Sequence variants of a nanobody against a DUF2508 family protein

Target, a DUF2508 family protein from Bacillota: MDRGFMEHYFEIAYNDVTGEIAGEDEQYAELQQAADEAIHALADIVGEANTPLWKQCEHTINSLYAVQLHLAKLAYLRGAEDREKMLR

Starting nanobody (numbered sequentially, not by an antibody scheme): DVQLQESGGGSVQAGGSLTLSCTASGLDFGNYAMGWYRQAPGKERELIATILPGTLTVYKDSVQGRFIITRDNTGDNTKSTVTLQMNRLKPEDTAVYYCNTDDYATGEETWGQGTRVTVSS

Here is the predicted structure of the unmutated complex.
Amino acid sequence: MDRGFMEHYFEIAYNDVTGEIAGEDEQYAELQQAADEAIHALADIVGEANTPLWKQCEHTINSLYAVQLHLAKLAYLRGAEDREKMLR
Amino acid sequence: DVQLQESGGGSVQAGGSLTLSCTASGLDFGNYAMGWYRQAPGKERELIATILPGTLTVYKDSVQGRFIITRDNTGDNTKSTVTLQMNRLKPEDTAVYYCNTDDYATGEETWGQGTRVTVSS
């Protein structure tokens, strides 16, 4: 497996692929809905105007999402490596 | 080195629609939270809409139902664009509109230069 190629391909295709998967997988849709509801509840508590606290909340959410995206890339690459070993 | 560029501003009559775009370059892999702010003459800049990772959106009450923030996922990562569809525009929506994002590691914000929207009655 060309790791550099697969890594680059994942990064190029990620938005298209995840959009298709999210539309097809019921459990993923349920988790997204729950996250949406939790974030809206947080926004209601924090308030929208003049929002240093809300900006910290957004930064926290961004940081967790970045961890999730990087893990998804690593899992994708590991799956490609494992499949290649299975075909040997 | 994130850079943001807004476009799509202009003049429109009340009841009309406009679409603003914010193109980001220099982002690392992935989508980040991006927000739209506006500043009307003589007023403070206010947050009006945010799109969080995935499909999560948050709106100020005064624009909810009229404004729609979306992320354009077509094509490759060389085009990362967030749009603000503004419908049923009112004279009160007249402002300079700014897009904003922050660095997920440091929380440092990046701002565009702004695009002017004028809504005439």

Nothing was assayed, and all structures and effects on binding were predicted by a model.

(1) The N31D/N100P/D103E variant, set against the starting design as reference, was a weaker predicted binder. It added an acid to CDR1, and in CDR3 it introduced a proline and lengthened an acidic side chain. Neither design could be placed reliably on the target, so contacts could not explain the loss. The starting design was retained.

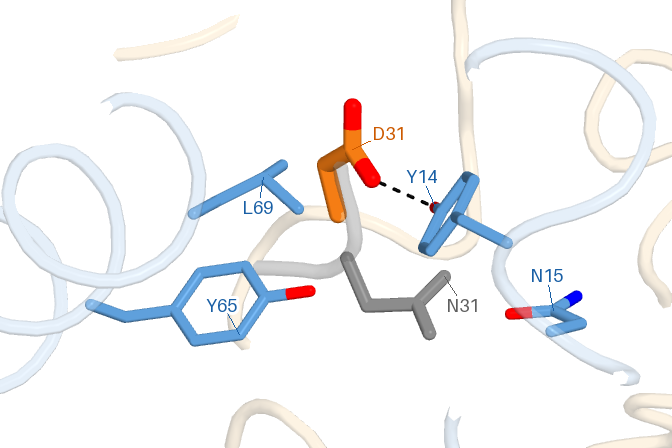
N31D with target Tyr14, Asn15, Tyr65 and Leu69; in close-ups the old side chain is gray, the new one orange and target residues blue. Here and below, any dashes link polar atoms that lie close in one sampled model; the text counts only contacts that most of the models share.

(2) N31M/T55A gave a binder predicted to be on par with the reference and was not kept. Polar side chains in CDR1 and CDR2 became nonpolar, but the binding geometry remained uncertain.

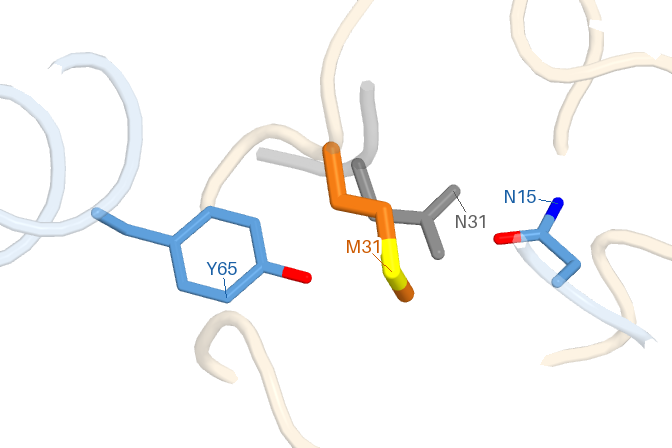
N31M with target Asn15 and Tyr65.

(3) The G54I replacement reduced predicted affinity and was discarded. It put a branched side chain on a flexible CDR2 position, but without a dependable pose for either design the cause was unclear.

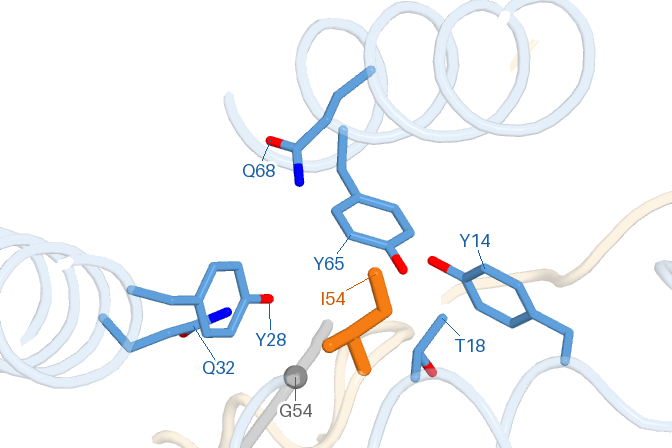
G54I with target residues including Tyr14, Tyr28, Gln32 and Tyr65.

(4) Applied to this binder, L52V/L56T was predicted to be beneficial, and the variant became the reference. A defined pose emerged, with CDR2 against the target's helices: Val52 packed against target Ile39 and Trp54, and Thr56 against target Ile39 and His40. The shorter side chains may have let the loop settle there, although their effects were not separated.

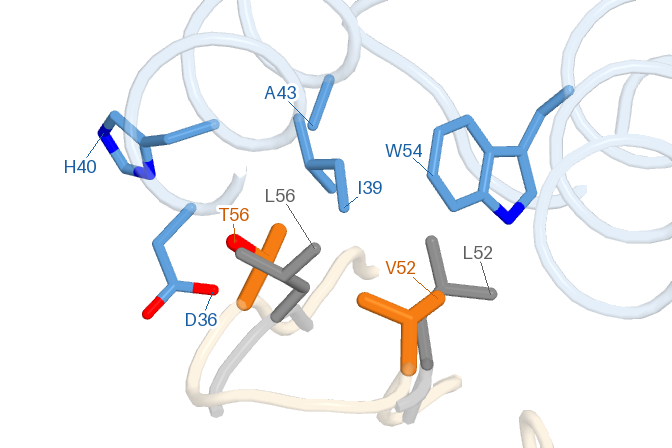
L52V/L56T, with the earlier binder overlaid on the variant's pose, and target Asp36, Ile39, His40 and Trp54.

(5) In silico, the affinity of the P53M variant improved over the reference, which it replaced. In CDR2, Pro53 had rested on target Ile61 and Tyr65. Met53 kept both contacts, reached target Ala35 and Ile39, and formed a backbone hydrogen bond to target Asn62. A longer nonpolar side chain and a backbone freed from the proline ring plausibly suited this largely hydrophobic patch. The pose also shifted: binder Phe29 met target Phe10 and Glu11, and binder Tyr37 hydrogen-bonded to target Lys55, while binder Tyr32 and Ala33 lost packing contacts.

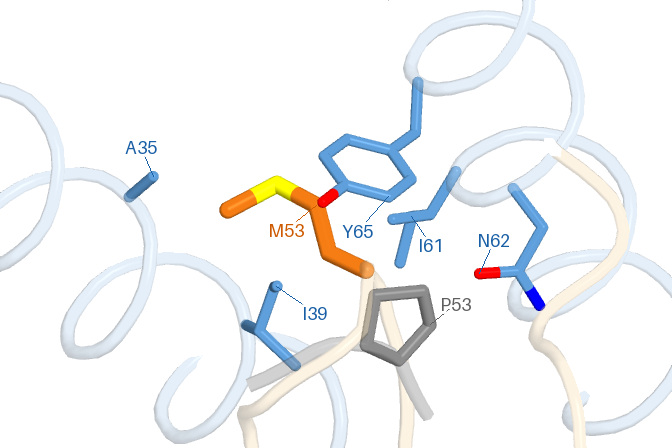
P53M with target Ala35, Ile39, Ile61, Asn62 and Tyr65.

(6) Relative to the reference, V58M/D102L/Y104L made the nanobody a far poorer predicted binder and was rejected. Val58 in CDR2 had lain against target Trp54. In CDR3, Asp102 had grazed target Lys55 and His59, and Tyr104 had contacted target Ala66, with a backbone hydrogen bond to target Ser63. The variant had no reliable pose. Crowding at target Trp54 or loss of an acid near target Lys55 may have contributed, but no single replacement could be blamed.

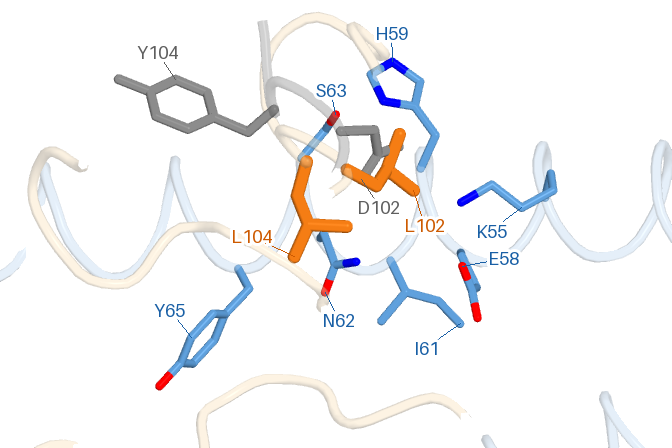
D102L and Y104L, overlaid on the reference pose, with target Lys55, His59, Asn62 and Ser63.

(7) The T56K variant was a far weaker predicted binder than the reference and was dropped. Thr56 in CDR2 had hydrogen-bonded to target Asp36 and packed against it and target Ile39. With lysine, the complex could no longer be modelled with confidence. Although its charge complemented the aspartate, lysine was probably too long for a site that suited a compact hydroxyl-bearing residue.

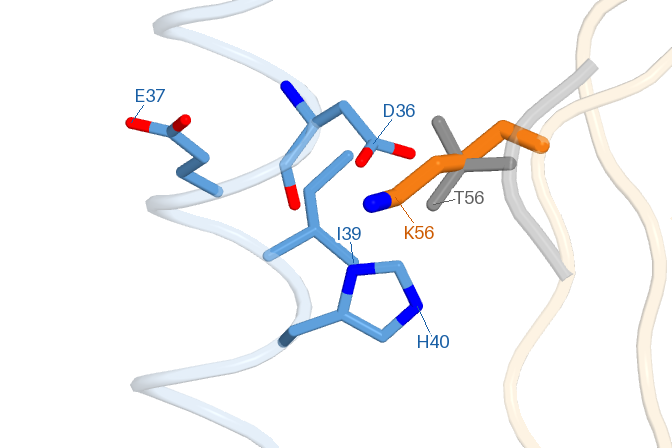
T56K, overlaid on the reference pose, with target Asp36, Glu37, Ile39 and His40.

(8) Y104R left predicted binding on par with the reference and was not adopted. Arginine only brushed target Ser63 and Ala66, where tyrosine had provided a backbone hydrogen bond and packing. Those CDR3 contacts therefore seemed to contribute little in this design.

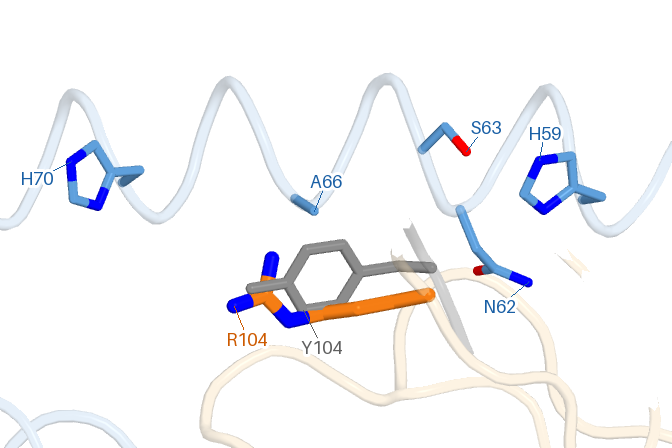
Y104R with target His59, Asn62, Ser63 and Ala66.

(9) The T56R replacement sharply reduced predicted affinity, and Thr56 was retained. As with lysine, the threonine's contacts with target Asp36 and Ile39 gave way to an uncertain pose. The two results suggested that a nearby target acid was not enough to make this position accept a long basic side chain.

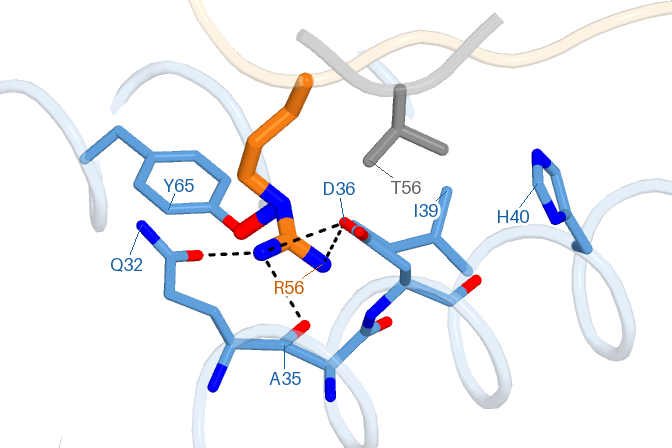
T56R with target Gln32, Asp36, Ile39 and His40.

(10) Applied to the reference, Y104H was predicted to be neutral for binding, and the reference stood. Histidine preserved both the backbone hydrogen bond to target Ser63 and the packing against target Ala66, so the smaller ring apparently served as well as tyrosine.

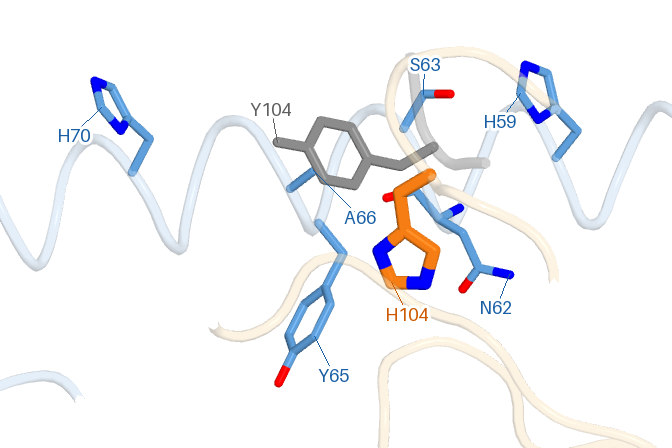
Y104H with target Asn62, Ser63, Tyr65 and Ala66.

(11) In silico, the affinity of the G30H/G54I variant matched that of the reference, and both glycines were kept. In CDR1, Gly30 had skimmed target Ala66 and Leu69, whereas His30 lightly touched target Glu11. In CDR2, Ile54 turned a marginal contact with target Tyr65 into packing. Binder Arg45 gained a backbone hydrogen bond to target Thr51, and binder Thr50 met target Trp54. However, binder Phe29 and Tyr37 lost the contacts acquired in variant 5, and binder Asp61 approached the like-charged target Asp44. Gains and losses may have cancelled.

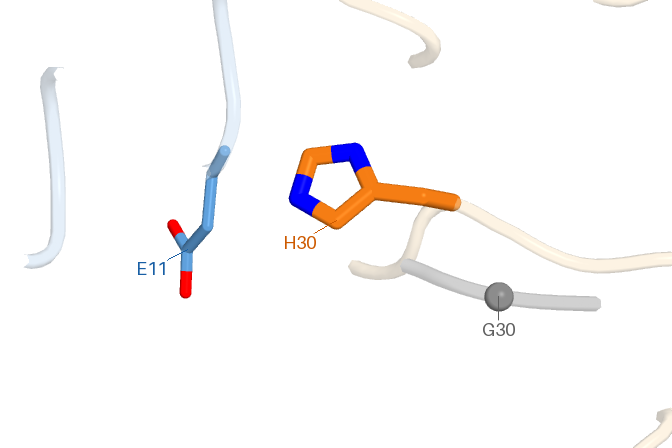
G30H, with the reference overlaid on the variant's pose, and target Glu11.

(12) Relative to the reference, D102E made the nanobody a better predicted binder and was carried forward. Asp102 in CDR3 had scarcely reached target Lys55 and His59, whereas Glu102 formed a salt bridge with that lysine. The extra methylene presumably brought the same charge within pairing distance. The gain came despite loss of the backbone hydrogen bond between binder Tyr104 and target Ser63.

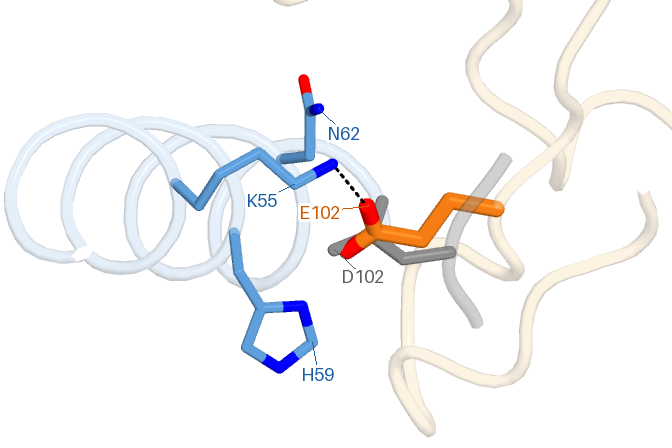
D102E with target Lys55, His59 and Asn62.

(13) The A105G variant, set against this reference, was an equivalent predicted binder and was not kept. Both residues made only glancing contact with target His59, suggesting that this CDR3 methyl group added little.

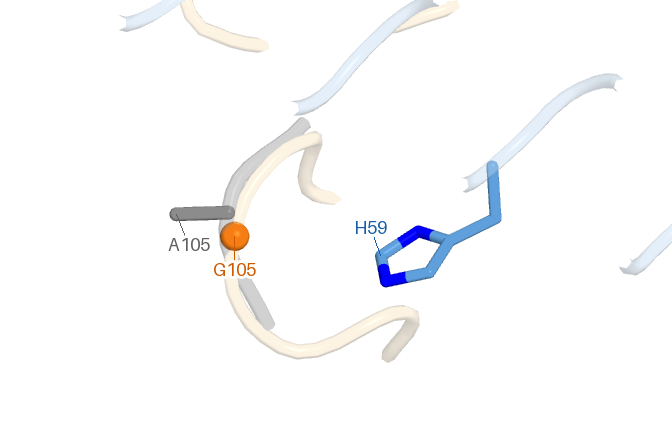
A105G with target His59.

(14) A33I gave a binder predicted to be far poorer than the reference and was rejected. Ala33 in CDR1 had made minimal contact with target Asn62, while Ile33 packed against target Glu58 and Asn62. The added contact did not itself explain the loss, but a bulky nonpolar group may have crowded these polar residues or shielded them from water without offering hydrogen bonds.

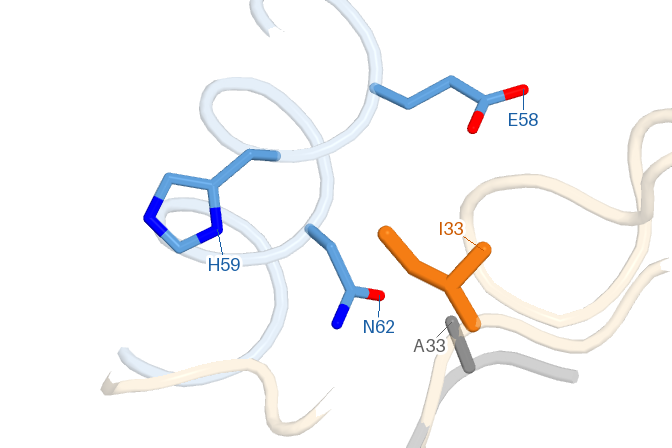
A33I with target Glu58, His59 and Asn62.

(15) The A105L replacement was neutral with respect to predicted affinity, and alanine stayed. Leucine likewise only grazed target His59, consistent with a peripheral position tolerant of size. Elsewhere, binder Met53 gained a backbone hydrogen bond to target Tyr65, binder Glu102 neared the like-charged target Glu58, and binder Lys60 lost its packing against target Glu48.

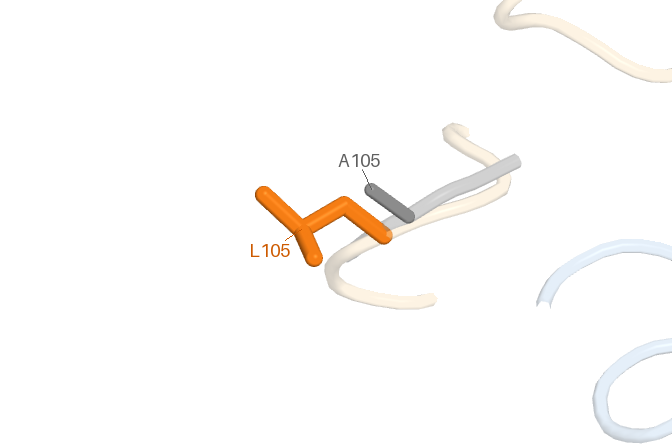
A105L, with no target residue near enough to be drawn.

(16) Applied to the reference, V52L/T55G/Y104H was predicted to be beneficial for binding, and all three replacements were kept. The restored Leu52 contacted target Ile39, Glu58 and Ile61, as valine had. Gly55 gave up threonine's faint contact with target Gln32. His104 kept packing against target Asn62 and Ala66, left target Tyr65 and regained the backbone hydrogen bond to target Ser63. Binder Met53 moved from target Ile39 and Ile61 onto Asn62 and Ala66, and binder Glu109 lost a salt bridge to target Lys55. Glycine may have let CDR2 readjust, but the gain could not be assigned to one replacement, and Y104H alone had been neutral in an earlier background.

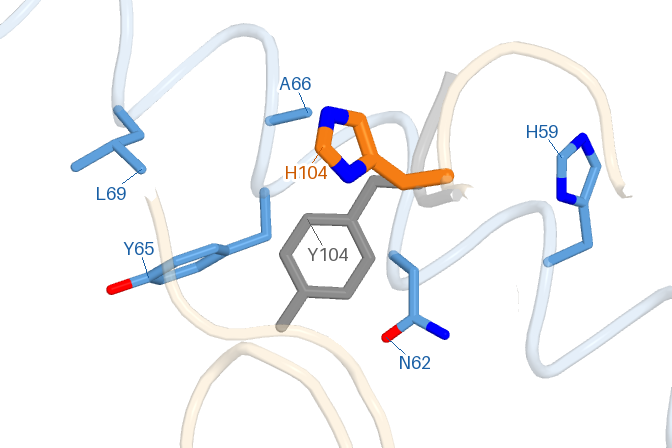
Y104H with target His59, Asn62, Tyr65, Ala66 and Leu69.

Variant 16 was the best design overall: DVQLQESGGGSVQAGGSLTLSCTASGLDFGNYAMGWYRQAPGKERELIATILMGGTTVYKDSVQGRFIITRDNTGDNTKSTVTLQMNRLKPEDTAVYYCNTEDHATGEETWGQGTRVTVSS

It differed from the start by P53M/T55G/L56T/D102E/Y104H and was predicted to bind far better, with moderate confidence in the modelled interface.

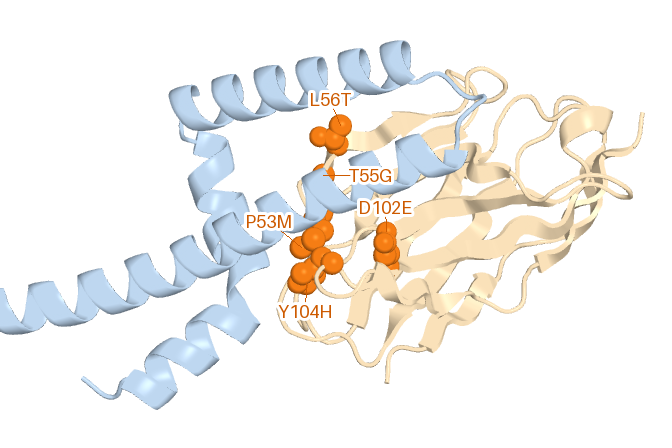
The final complex, with the target pale blue, the binder pale orange and side chains that differ from the start as orange spheres.

The predictions favored a binder that laid CDR2 across the target's helices. Nonpolar side chains suited binder positions 52, 53 and 58: leucine or valine against target Ile39 and Ile61, methionine rather than proline against target Tyr65 and its neighbors, and valine against target Trp54, respectively. A compact threonine suited position 56, hydrogen-bonding to target Asp36. In CDR3, glutamate was favored over aspartate at 102, probably for its reach, first to target Lys55 and, in the final model, to a hydrogen bond with target His59. Binder position 104 accepted tyrosine, histidine or arginine, and 105 accepted glycine, alanine or leucine.

Other contacts came from binder residues that were never varied, so their preferences remained untested. Phe29 lay against target Phe10, Glu11, Tyr14 and Leu69. Binder Thr50, the Thr57 backbone and Asn77 hydrogen-bonded to target Glu58, His40 and the Glu11 backbone, respectively. Framework Lys60 formed a salt bridge with target Glu48, which binder Asp61 also contacted despite its like charge.

The predictions argued most strongly against lysine or arginine at binder position 56, isoleucine in place of the small Ala33, and the combination V58M/D102L/Y104L. They favored added reach at positions 53 and 102, with compact side chains kept at 33 and 56.